Side-chain swaps in a nanobody against a MaoC-like protein

The target is a bacterial MaoC-like domain-containing protein.

Target sequence: MQTPPNSWLPLEEFRITPEGRWETRGRFGSHSEWFSGHFDECPLVPGVALLSLAVETVIRQALGTERILKISGFSRVRFKHLVFPDEELVISVAAMTQDPKAELDFYLTCHGEPVVQGLLKVTEEICF

Starting nanobody, numbered sequentially along the chain: EVQLVESGGGLVQAGGSLRLSCVASGIIVSRSLLAWYRQPPGNERDWVATIYGRYSDYADSVKGRFTVSRDNAKNTLYLQMNSLEPEDTATYYCWDYSNKIWGQGTLVTVSS

Modelled complex:
Amino acid sequence: MQTPPNSWLPLEEFRITPEGRWETRGRFGSHSEWFSGHFDECPLVPGVALLSLAVETVIRQALGTERILKISGFSRVRFKHLVFPDEELVISVAAMTQDPKAELDFYLTCHGEPVVQGLLKVTEEICF
Amino acid sequence: EVQLVESGGGLVQAGGSLRLSCVASGIIVSRSLLAWYRQPPGNERDWVATIYGRYSDYADSVKGRFTVSRDNAKNTLYLQMNSLEPEDTATYYCWDYSNKIWGQGTLVTVSS
Repeated sequence: MQTPPNSWLPLEEFRITPEGRWETRGRFGSHSEWFSGHFDECPLVPGVALLSLAVETVIRQALGTERILKISGFSRVRFKHLVFPDEELVISVAAMTQDPKAELDFYLTCHGEPVVQGLLKVTEEICF
Repeated sequence: EVQLVESGGGLVQAGGSLRLSCVASGIIVSRSLLAWYRQPPGNERDWVATIYGRYSDYADSVKGRFTVSRDNAKNTLYLQMNSLEPEDTATYYCWDYSNKIWGQGTLVTVSS
């Protein structure tokens, strides 16, 4: 059985804008594990799947920085629009700071309209 | 105190190369989101390149000619500029996004 290419979190086109925001694009295909089970004619992308794109954006950006970052939570999360499979999402996350604790604003858009926005709580893990 | 000090600018003929340096203190370059900007004479500062961790990105006008890099042991950010054109003439600045600090700049003049 051939394993399909990335069936979840298909983040592409990472860039850092001149304003220092981390921007990427993603989508959830109709065959994604996020939809397996019970969605009938009109499956929706779950809110937790949308939030996972923001988390992954931060985690990937810490690679090669010698920092170990952990997402400790979210706050002020607002979902504004339903998202369907195969719709392109643009993910935007504020730049990481040198502070070992930070709240990074994030938002996702679809077709130029806000989908979800909030704050990611990020902490730097101290290794003993 | 955070300080960024650029060097390596000068006069170069079109088609030539230069490497700019930005020595940092008060921050750790390997843990920082840093950029190069440039200000052509009489114009606003334009973004050139950004680096963070394993990730870098470039303005379209410099892709393939410029390379941003760093030396973590020297806490230094670099900009290697190849195939220079007269339009690359500018004062070049390094920028620290977190502390919102500019260096004082280094002038690059590209003659035809």

All structures and binding effects described here are computed predictions rather than measurements.

What does the swap Asp57Asn, in the nanobody's CDR2, do to the starting design?

Result: It is predicted to boost binding. Asp57 only grazes target Arg15 and Ile16, whereas Asn57 hydrogen-bonds to the Ile16 backbone. Binder Tyr55 also gains contact with target Leu63. An amide can donate a hydrogen bond where a carboxylate cannot, which may suit this strand better. This mutant becomes the template, the design on which new swaps are made and judged.

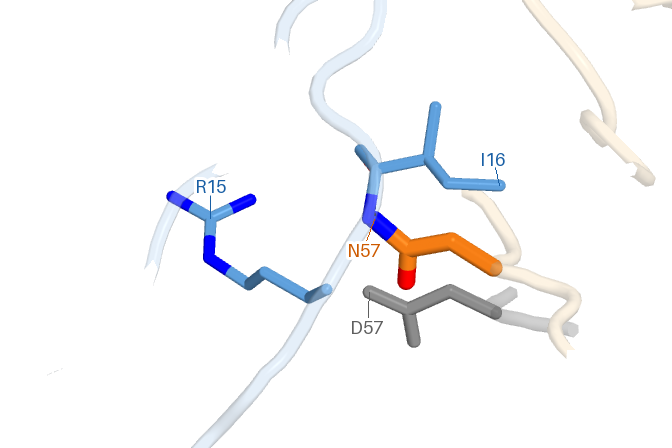
Asp57Asn beside target Arg15 and Ile16, with the old side chain gray, the new one orange and target residues blue. Throughout, dashed lines are the polar contacts of just the one model drawn; the text follows the consensus of the predictions, so the two can differ.

How does a mutant with Ile28Leu in CDR1, Tyr55His in CDR2 and Asn99Arg in CDR3 compare?

Result: Predicted binding is about the same. His55 keeps the tyrosine's contacts with target Phe14, Ile16, Trp22 and Leu63 and adds a hydrogen bond to the Arg60 backbone. Leu28 loses a faint contact with target Gln98, while Arg99 gains one. The smaller ring seems an adequate substitute, though opposing effects could cancel. The template stays.

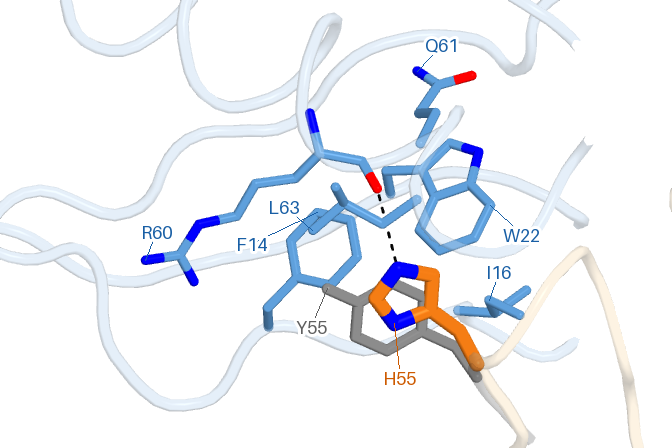
Tyr55His among target Phe14, Ile16, Trp22, Arg60, Gln61 and Leu63.

What follows from Arg54Lys in CDR2?

Result: The swap is computed to be neutral and is not kept. Either residue rests against target Leu63 and forms a backbone-to-backbone hydrogen bond with it. That bond needs no particular side chain, and the positive charge is preserved, which probably explains the tolerance.

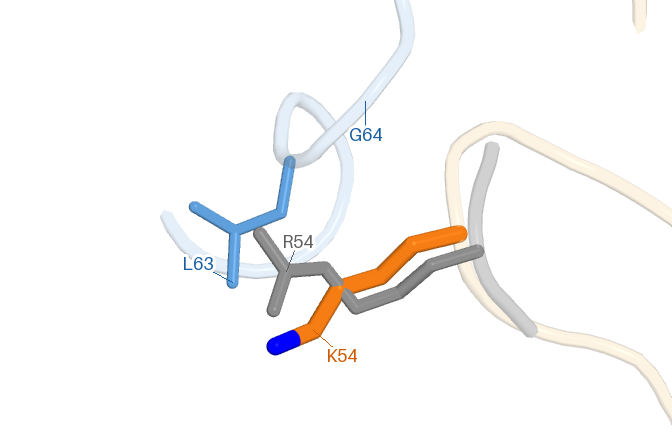
Arg54Lys next to target Leu63 and Gly64.

What happens when Leu33Val in CDR1 joins Gly53Asn and Tyr55His in CDR2?

Result: This mutant is predicted to boost binding greatly. Where Gly53 only skims the target, Asn53 hydrogen-bonds to the backbone of target Gln61 and lies against Thr65. Val33 keeps the contacts with target Ile16 and Gly20, while the packing of His55 narrows to target Trp22.

Neighbors adjust too. Binder Tyr52 leaves target Thr65, gaining contact with Ile16 and a hydrogen bond to Gln61, and the backbone of binder Ile28 replaces Arg31 and Ser32 in bonding to target Gln98. A better-seated CDR2 is a plausible cause, but no single swap can take the credit. All three enter the new template.

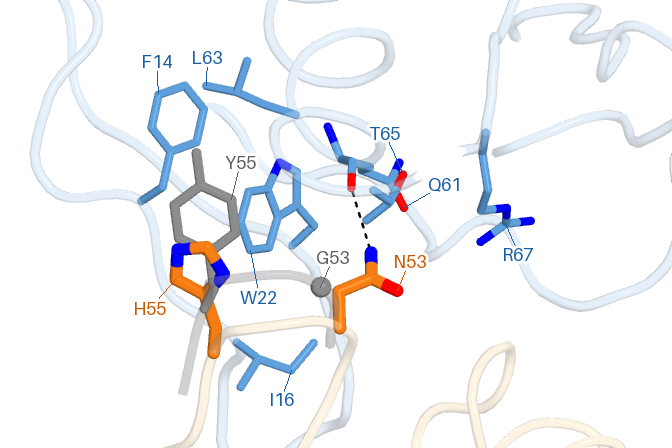
Tyr55His and Gly53Asn with target Phe14, Ile16, Trp22, Gln61, Leu63, Thr65 and Arg67.

How does this template respond to Tyr52Phe in CDR2 with Tyr97Phe and Asn99Arg in CDR3?

Result: The combination is computed to be strongly unfavorable and is dropped. Lacking a hydroxyl, Phe52 still meets target Ile16 and Trp22 but loses the hydrogen bonds to Gln61 and the Met96 backbone. Phe97 stays against target Glu19 and Gly20 but neither touches Pro18 nor bonds to its backbone. Arg99 merely brushes target Gln98. The missing hydroxyls are the likely cause, although the swaps are not separated here.

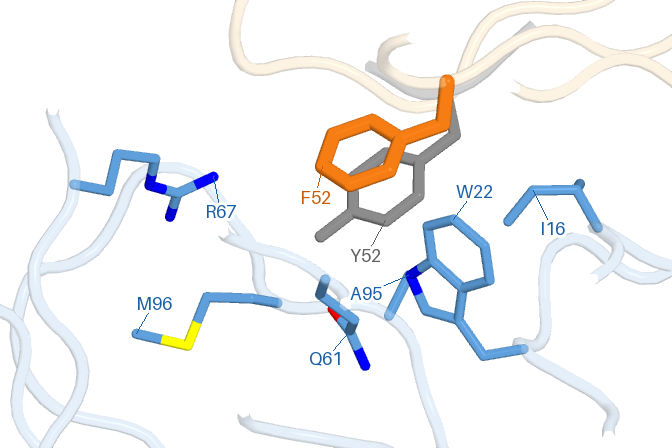
Tyr52Phe amid target Ile16, Trp22, Gln61, Arg67, Ala95 and Met96.

What does Asn99Arg do alone?

Result: Computed binding hardly changes, and the template keeps Asn99. The asparagine has no lasting target contact, and arginine only just reaches target Gln98 and Asp99. This points to the phenylalanine swaps, singly or together, as the source of the previous loss.

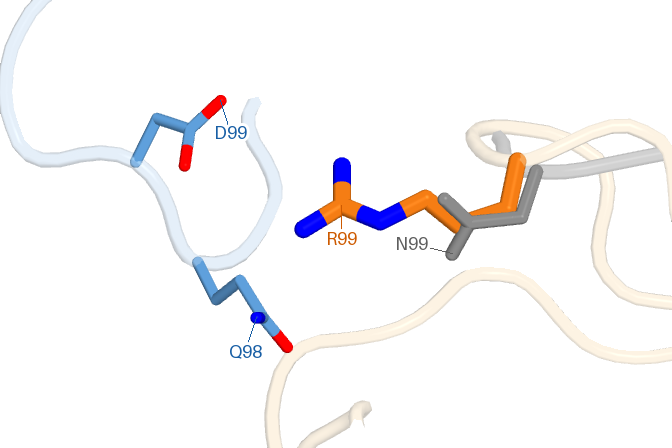
Asn99Arg near target Gln98 and Asp99.

What is the effect of Ile27Gln in CDR1?

Result: It is predicted to diminish binding sharply, so Ile27 stays. The isoleucine makes only glancing contact with target Gln98, yet the mutant cannot be placed reliably on the target. The contacts do not explain this loss.

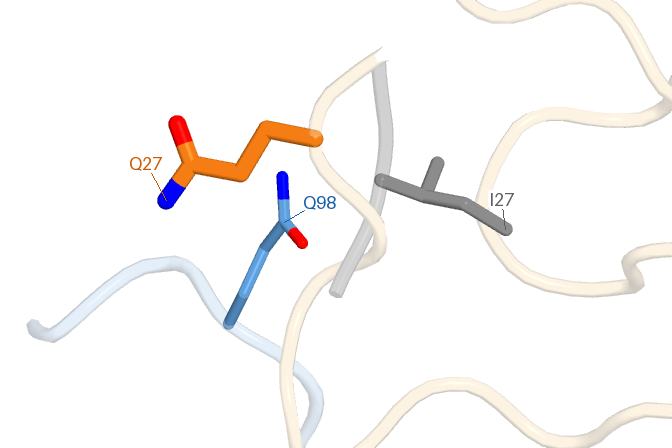
Ile27Gln overlaid on the template's pose, near target Gln98.

How does Tyr97Leu in CDR3 fare?

Result: The swap is computed to be very unfavorable and is discarded. Leu97 retains target Glu19 but gives up the packing against Pro18 and Gly20 and the hydrogen bond to the Pro18 backbone. Binder Val33 also loses target Gly20. A shorter, branched hydrocarbon apparently cannot cover this loop as a flat ring with a polar tip does.

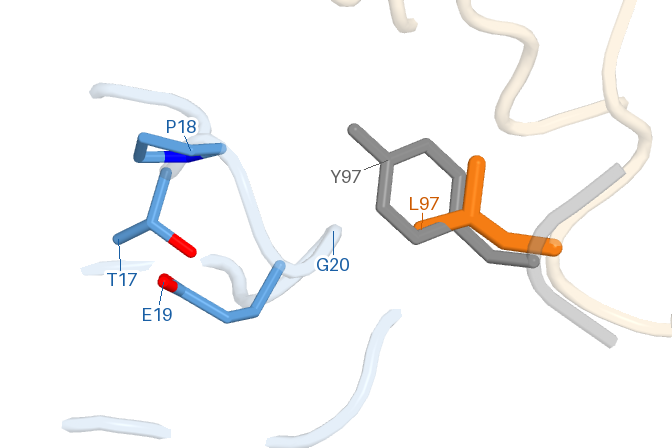
Tyr97Leu beside target Thr17, Pro18, Glu19 and Gly20.

What about Tyr52Lys in CDR2?

Result: Lysine is predicted to diminish binding greatly, and the template is unchanged. Tyr52 fits among target Ile16, Trp22, Gln61 and Ala95, while the mutant has no dependable pose. A flexible, charged chain is probably a poor match for these largely nonpolar surroundings.

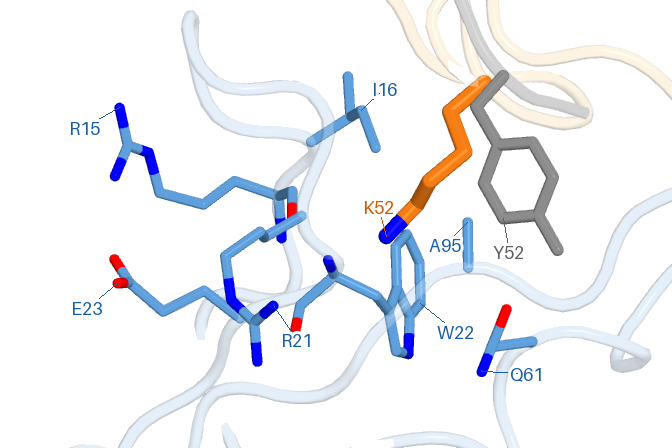
Tyr52Lys overlaid on the template's pose, with target Arg15, Ile16, Arg21, Trp22, Glu23, Gln61 and Ala95.

What comes of combining Ile28Leu, Tyr52Phe and Tyr97Phe, one in each CDR?

Result: Together they are computed to be highly unfavorable, and none is kept. Position 28 loses its backbone hydrogen bond to target Gln98, Phe52 holds only target Trp22, and Phe97 again lets go of target Pro18. The repeated loss suggests that rings alone are not enough at this pair of positions, though Leu28 may contribute.

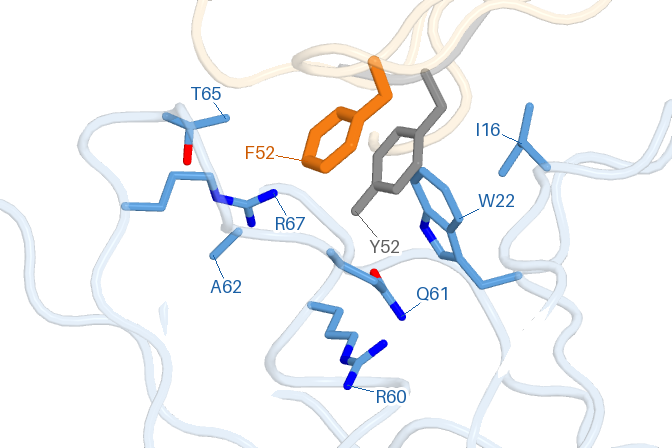
Tyr52Phe with target Ile16, Trp22, Arg60, Gln61, Ala62, Thr65 and Arg67.

How do Tyr52Asn and His55Gln in CDR2 behave alongside Tyr97Phe?

Result: The mutant is predicted to diminish binding severely and is set aside. Its placement is too uncertain to assign contacts. In the template, the rings of Tyr52 and His55 both lean on target Trp22, and amides may not replace that surface. The hydroxyl of binder Tyr97 is also gone, so the cause remains open.

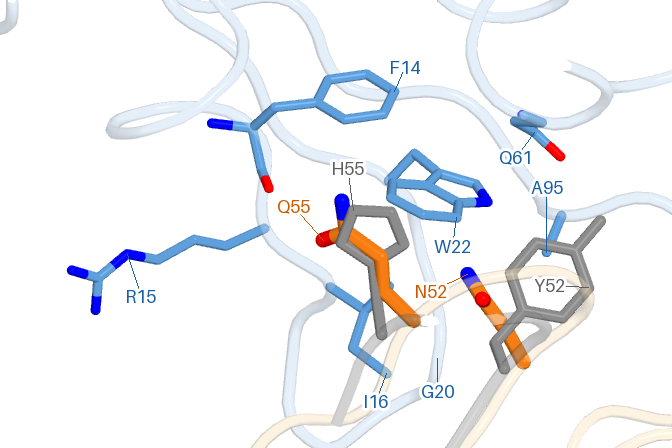
Tyr52Asn and His55Gln with target Phe14, Arg15, Ile16, Gly20, Trp22, Gln61 and Ala95.

What does Tyr97Arg do in CDR3?

Result: Arginine is computed to be strongly unfavorable, so Tyr97 remains. Arg97 lies along target Glu19 and Gly20 and hydrogen-bonds to the Glu19 backbone, but no longer engages Pro18. Leucine and phenylalanine lose that proline too, which suggests that holding it matters more than bringing a positive charge near the glutamate.

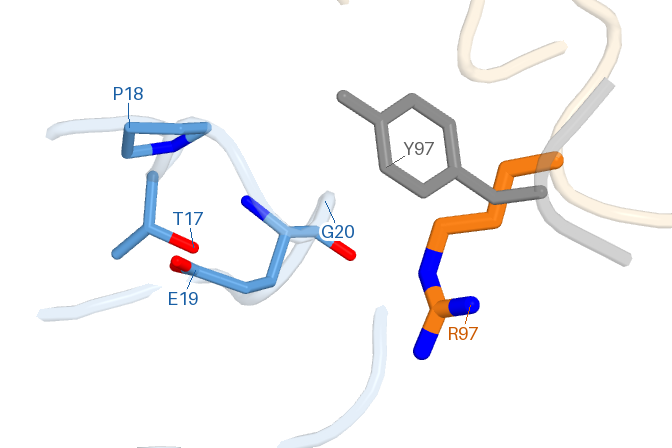
Tyr97Arg beside target Thr17, Pro18, Glu19 and Gly20.

How does Asn53Asp in CDR2 compare with the template?

Result: This swap is predicted to diminish binding greatly and is not adopted. No trustworthy pose emerges. Asn53 bonds to the backbone of target Gln61, presumably by donating to its carbonyl. Aspartate has nearly the same shape but cannot donate, and it would put a negative charge near that oxygen.

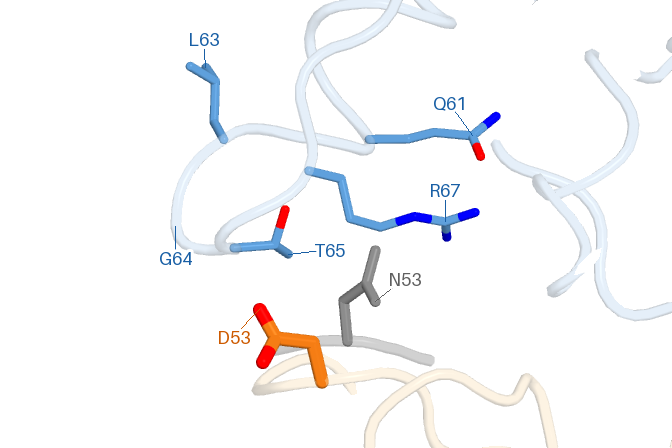
Asn53Asp near target Gln61, Leu63, Gly64, Thr65 and Arg67.

What happens with the consecutive CDR2 swaps Tyr52Trp, Asn53Leu and Arg54Tyr?

Result: They are computed to be very unfavorable, leaving the template as it is. The modelled complex is unreliable, so only the old contacts offer clues. Tryptophan is bulkier than Tyr52 and lacks its hydroxyl, and a leucine side chain cannot reproduce the hydrogen bond of Asn53. Arg54 only grazes target Leu63 and Gly64, making it a less obvious suspect.

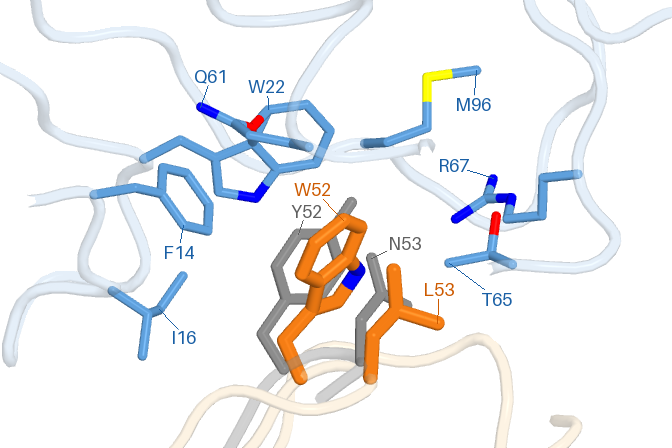
Tyr52Trp and Asn53Leu with target Phe14, Ile16, Trp22, Gln61, Thr65, Arg67 and Met96.

What is the outcome of Ile27Lys in CDR1 with Tyr97Phe and Ser98Lys in CDR3?

Result: The set is predicted to diminish binding steeply and is dropped. The mutant finds no clear position on the target. Ile27 and Ser98 lightly touch target Gln98 and Thr97, respectively, and long, charged lysines may fit poorly there. Removing the Tyr97 hydroxyl could also account for the loss.

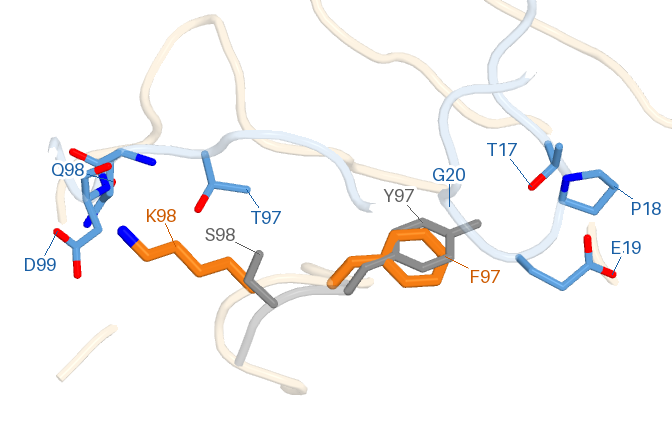
Tyr97Phe and Ser98Lys overlaid on the template's pose, with target Thr17, Pro18, Glu19, Gly20, Thr97, Gln98 and Asp99.

How does a mutant carrying Ile28Met, Arg54Gly and Ser98Lys, spread across the CDRs, fare?

Result: It is computed to be highly unfavorable and is not carried forward. No convincing pose is found, although Tyr52 and Tyr97 are intact. Ile28 bonds to target Gln98 through its backbone, and Arg54 and Ser98 scarcely reach the target, so the contacts explain little. Altered loop shapes are one possibility.

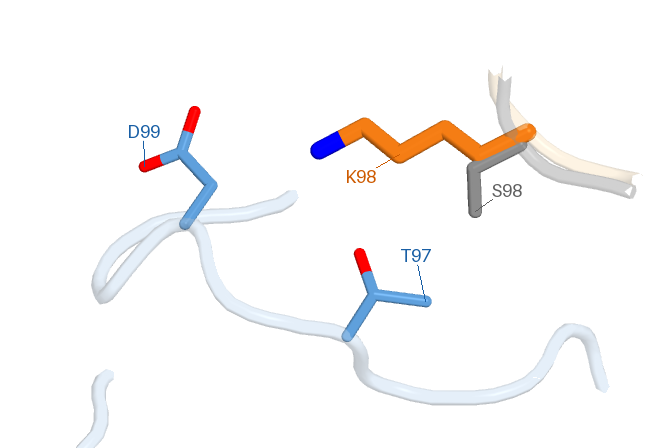
Ser98Lys overlaid on the template's pose, near target Thr97 and Asp99.

What follows from Thr50Arg in CDR2?

Result: The swap is predicted to diminish binding drastically, and Thr50 stays. The small threonine sits against target Ile16, as do binder Val33, Tyr52 and Asn57. A long, charged arginine probably crowds this cluster, though the mutant's pose is too uncertain to show it.

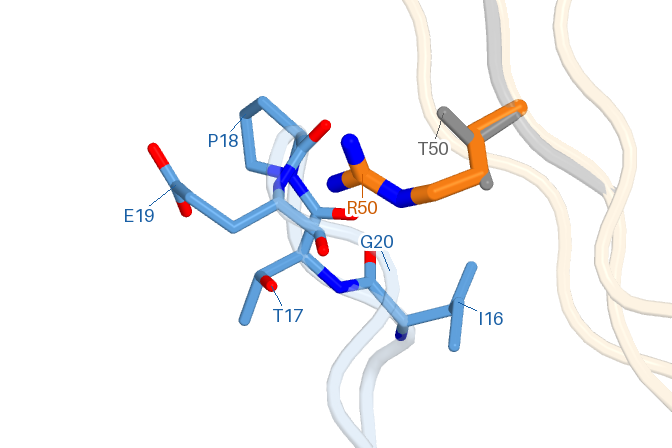
Thr50Arg overlaid on the template's pose, with target Ile16, Thr17, Pro18, Glu19 and Gly20.

What do Asn53Gly, His55Tyr and Ser56Thr do together in CDR2?

Result: This combination is computed to be strongly unfavorable, so the template stands. Gly53 loses the bond to the target Gln61 backbone, Tyr55 touches target Leu63 as well as Trp22, and Thr56 makes no stable contact. Binder Tyr52 loses its packing with target Ile16 and its bond to Gln61. Restoring the starting residues thus accompanies a reversal of earlier gains, suggesting that Asn53, His55 or both help seat Tyr52. An effect of Thr56 cannot be excluded.

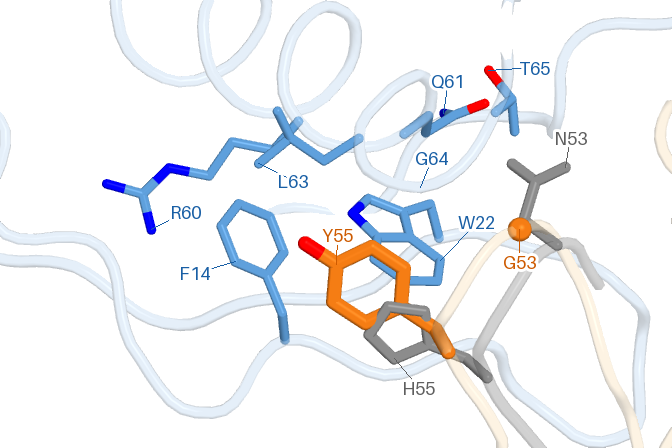
His55Tyr and Asn53Gly with target Phe14, Trp22, Arg60, Gln61, Leu63, Gly64 and Thr65.

How does the charge reversal Arg31Glu in CDR1 turn out?

Result: It is predicted to diminish binding greatly and is not kept. Arg31 lies near the like charge of target Arg67 but forms a salt bridge with target Glu124. Glu31 still touches Arg67, yet loses that bridge and the contact with target Gln98. The bridge seems to outweigh any repulsion between the arginines. Binder Ser32 regains its hydrogen bond to target Gln98, which does not make up the difference.

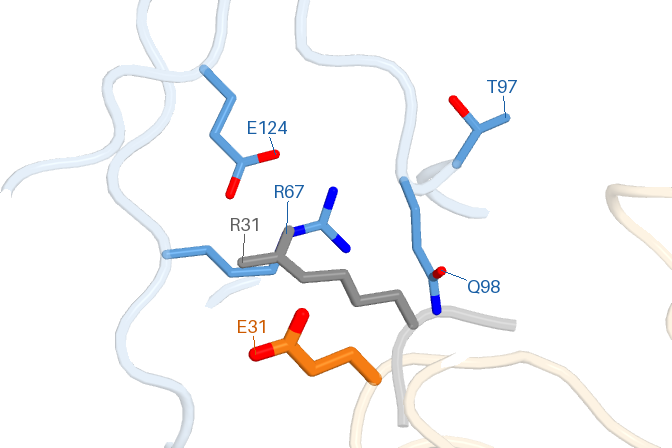
Arg31Glu among target Arg67, Thr97, Gln98 and Glu124.

The best design overall carries Leu33Val, Gly53Asn, Tyr55His and Asp57Asn. Together these are predicted to boost binding greatly over the start, with moderate confidence in the modelled interface.

Final sequence: EVQLVESGGGLVQAGGSLRLSCVASGIIVSRSVLAWYRQPPGNERDWVATIYNRHSNYADSVKGRFTVSRDNAKNTLYLQMNSLEPEDTATYYCWDYSNKIWGQGTLVTVSS

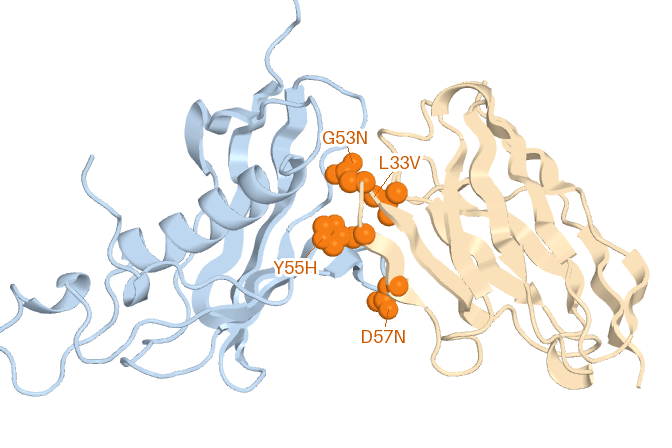
The final complex, with the target pale blue, the binder pale orange and side chains that differ from the start as orange spheres.

Against this target, the predictions favor tyrosines at binder positions 52 and 97, each combining ring packing with hydrogen bonding. Tyr52 lies against target Ile16 and Trp22 while bonding to Gln61 and Met96, and Tyr97 covers the target loop from Pro18 to Gly20. They also favor neutral amides at binder positions 53 and 57, which reach the target backbone, and arginine at 31 to pair with target Glu124. Compact Val33 and Thr50 fit against target Ile16, and His55 offers a ring to target Trp22.

Lysine at binder position 54 and arginine at 99 appear tolerated but bring no predicted gain. The predictions argue against replacing Tyr52 or Tyr97, placing acids at 31, 53 or 57, putting arginine at 50, or exchanging Ile27 for glutamine, however slight its contact with the target looks.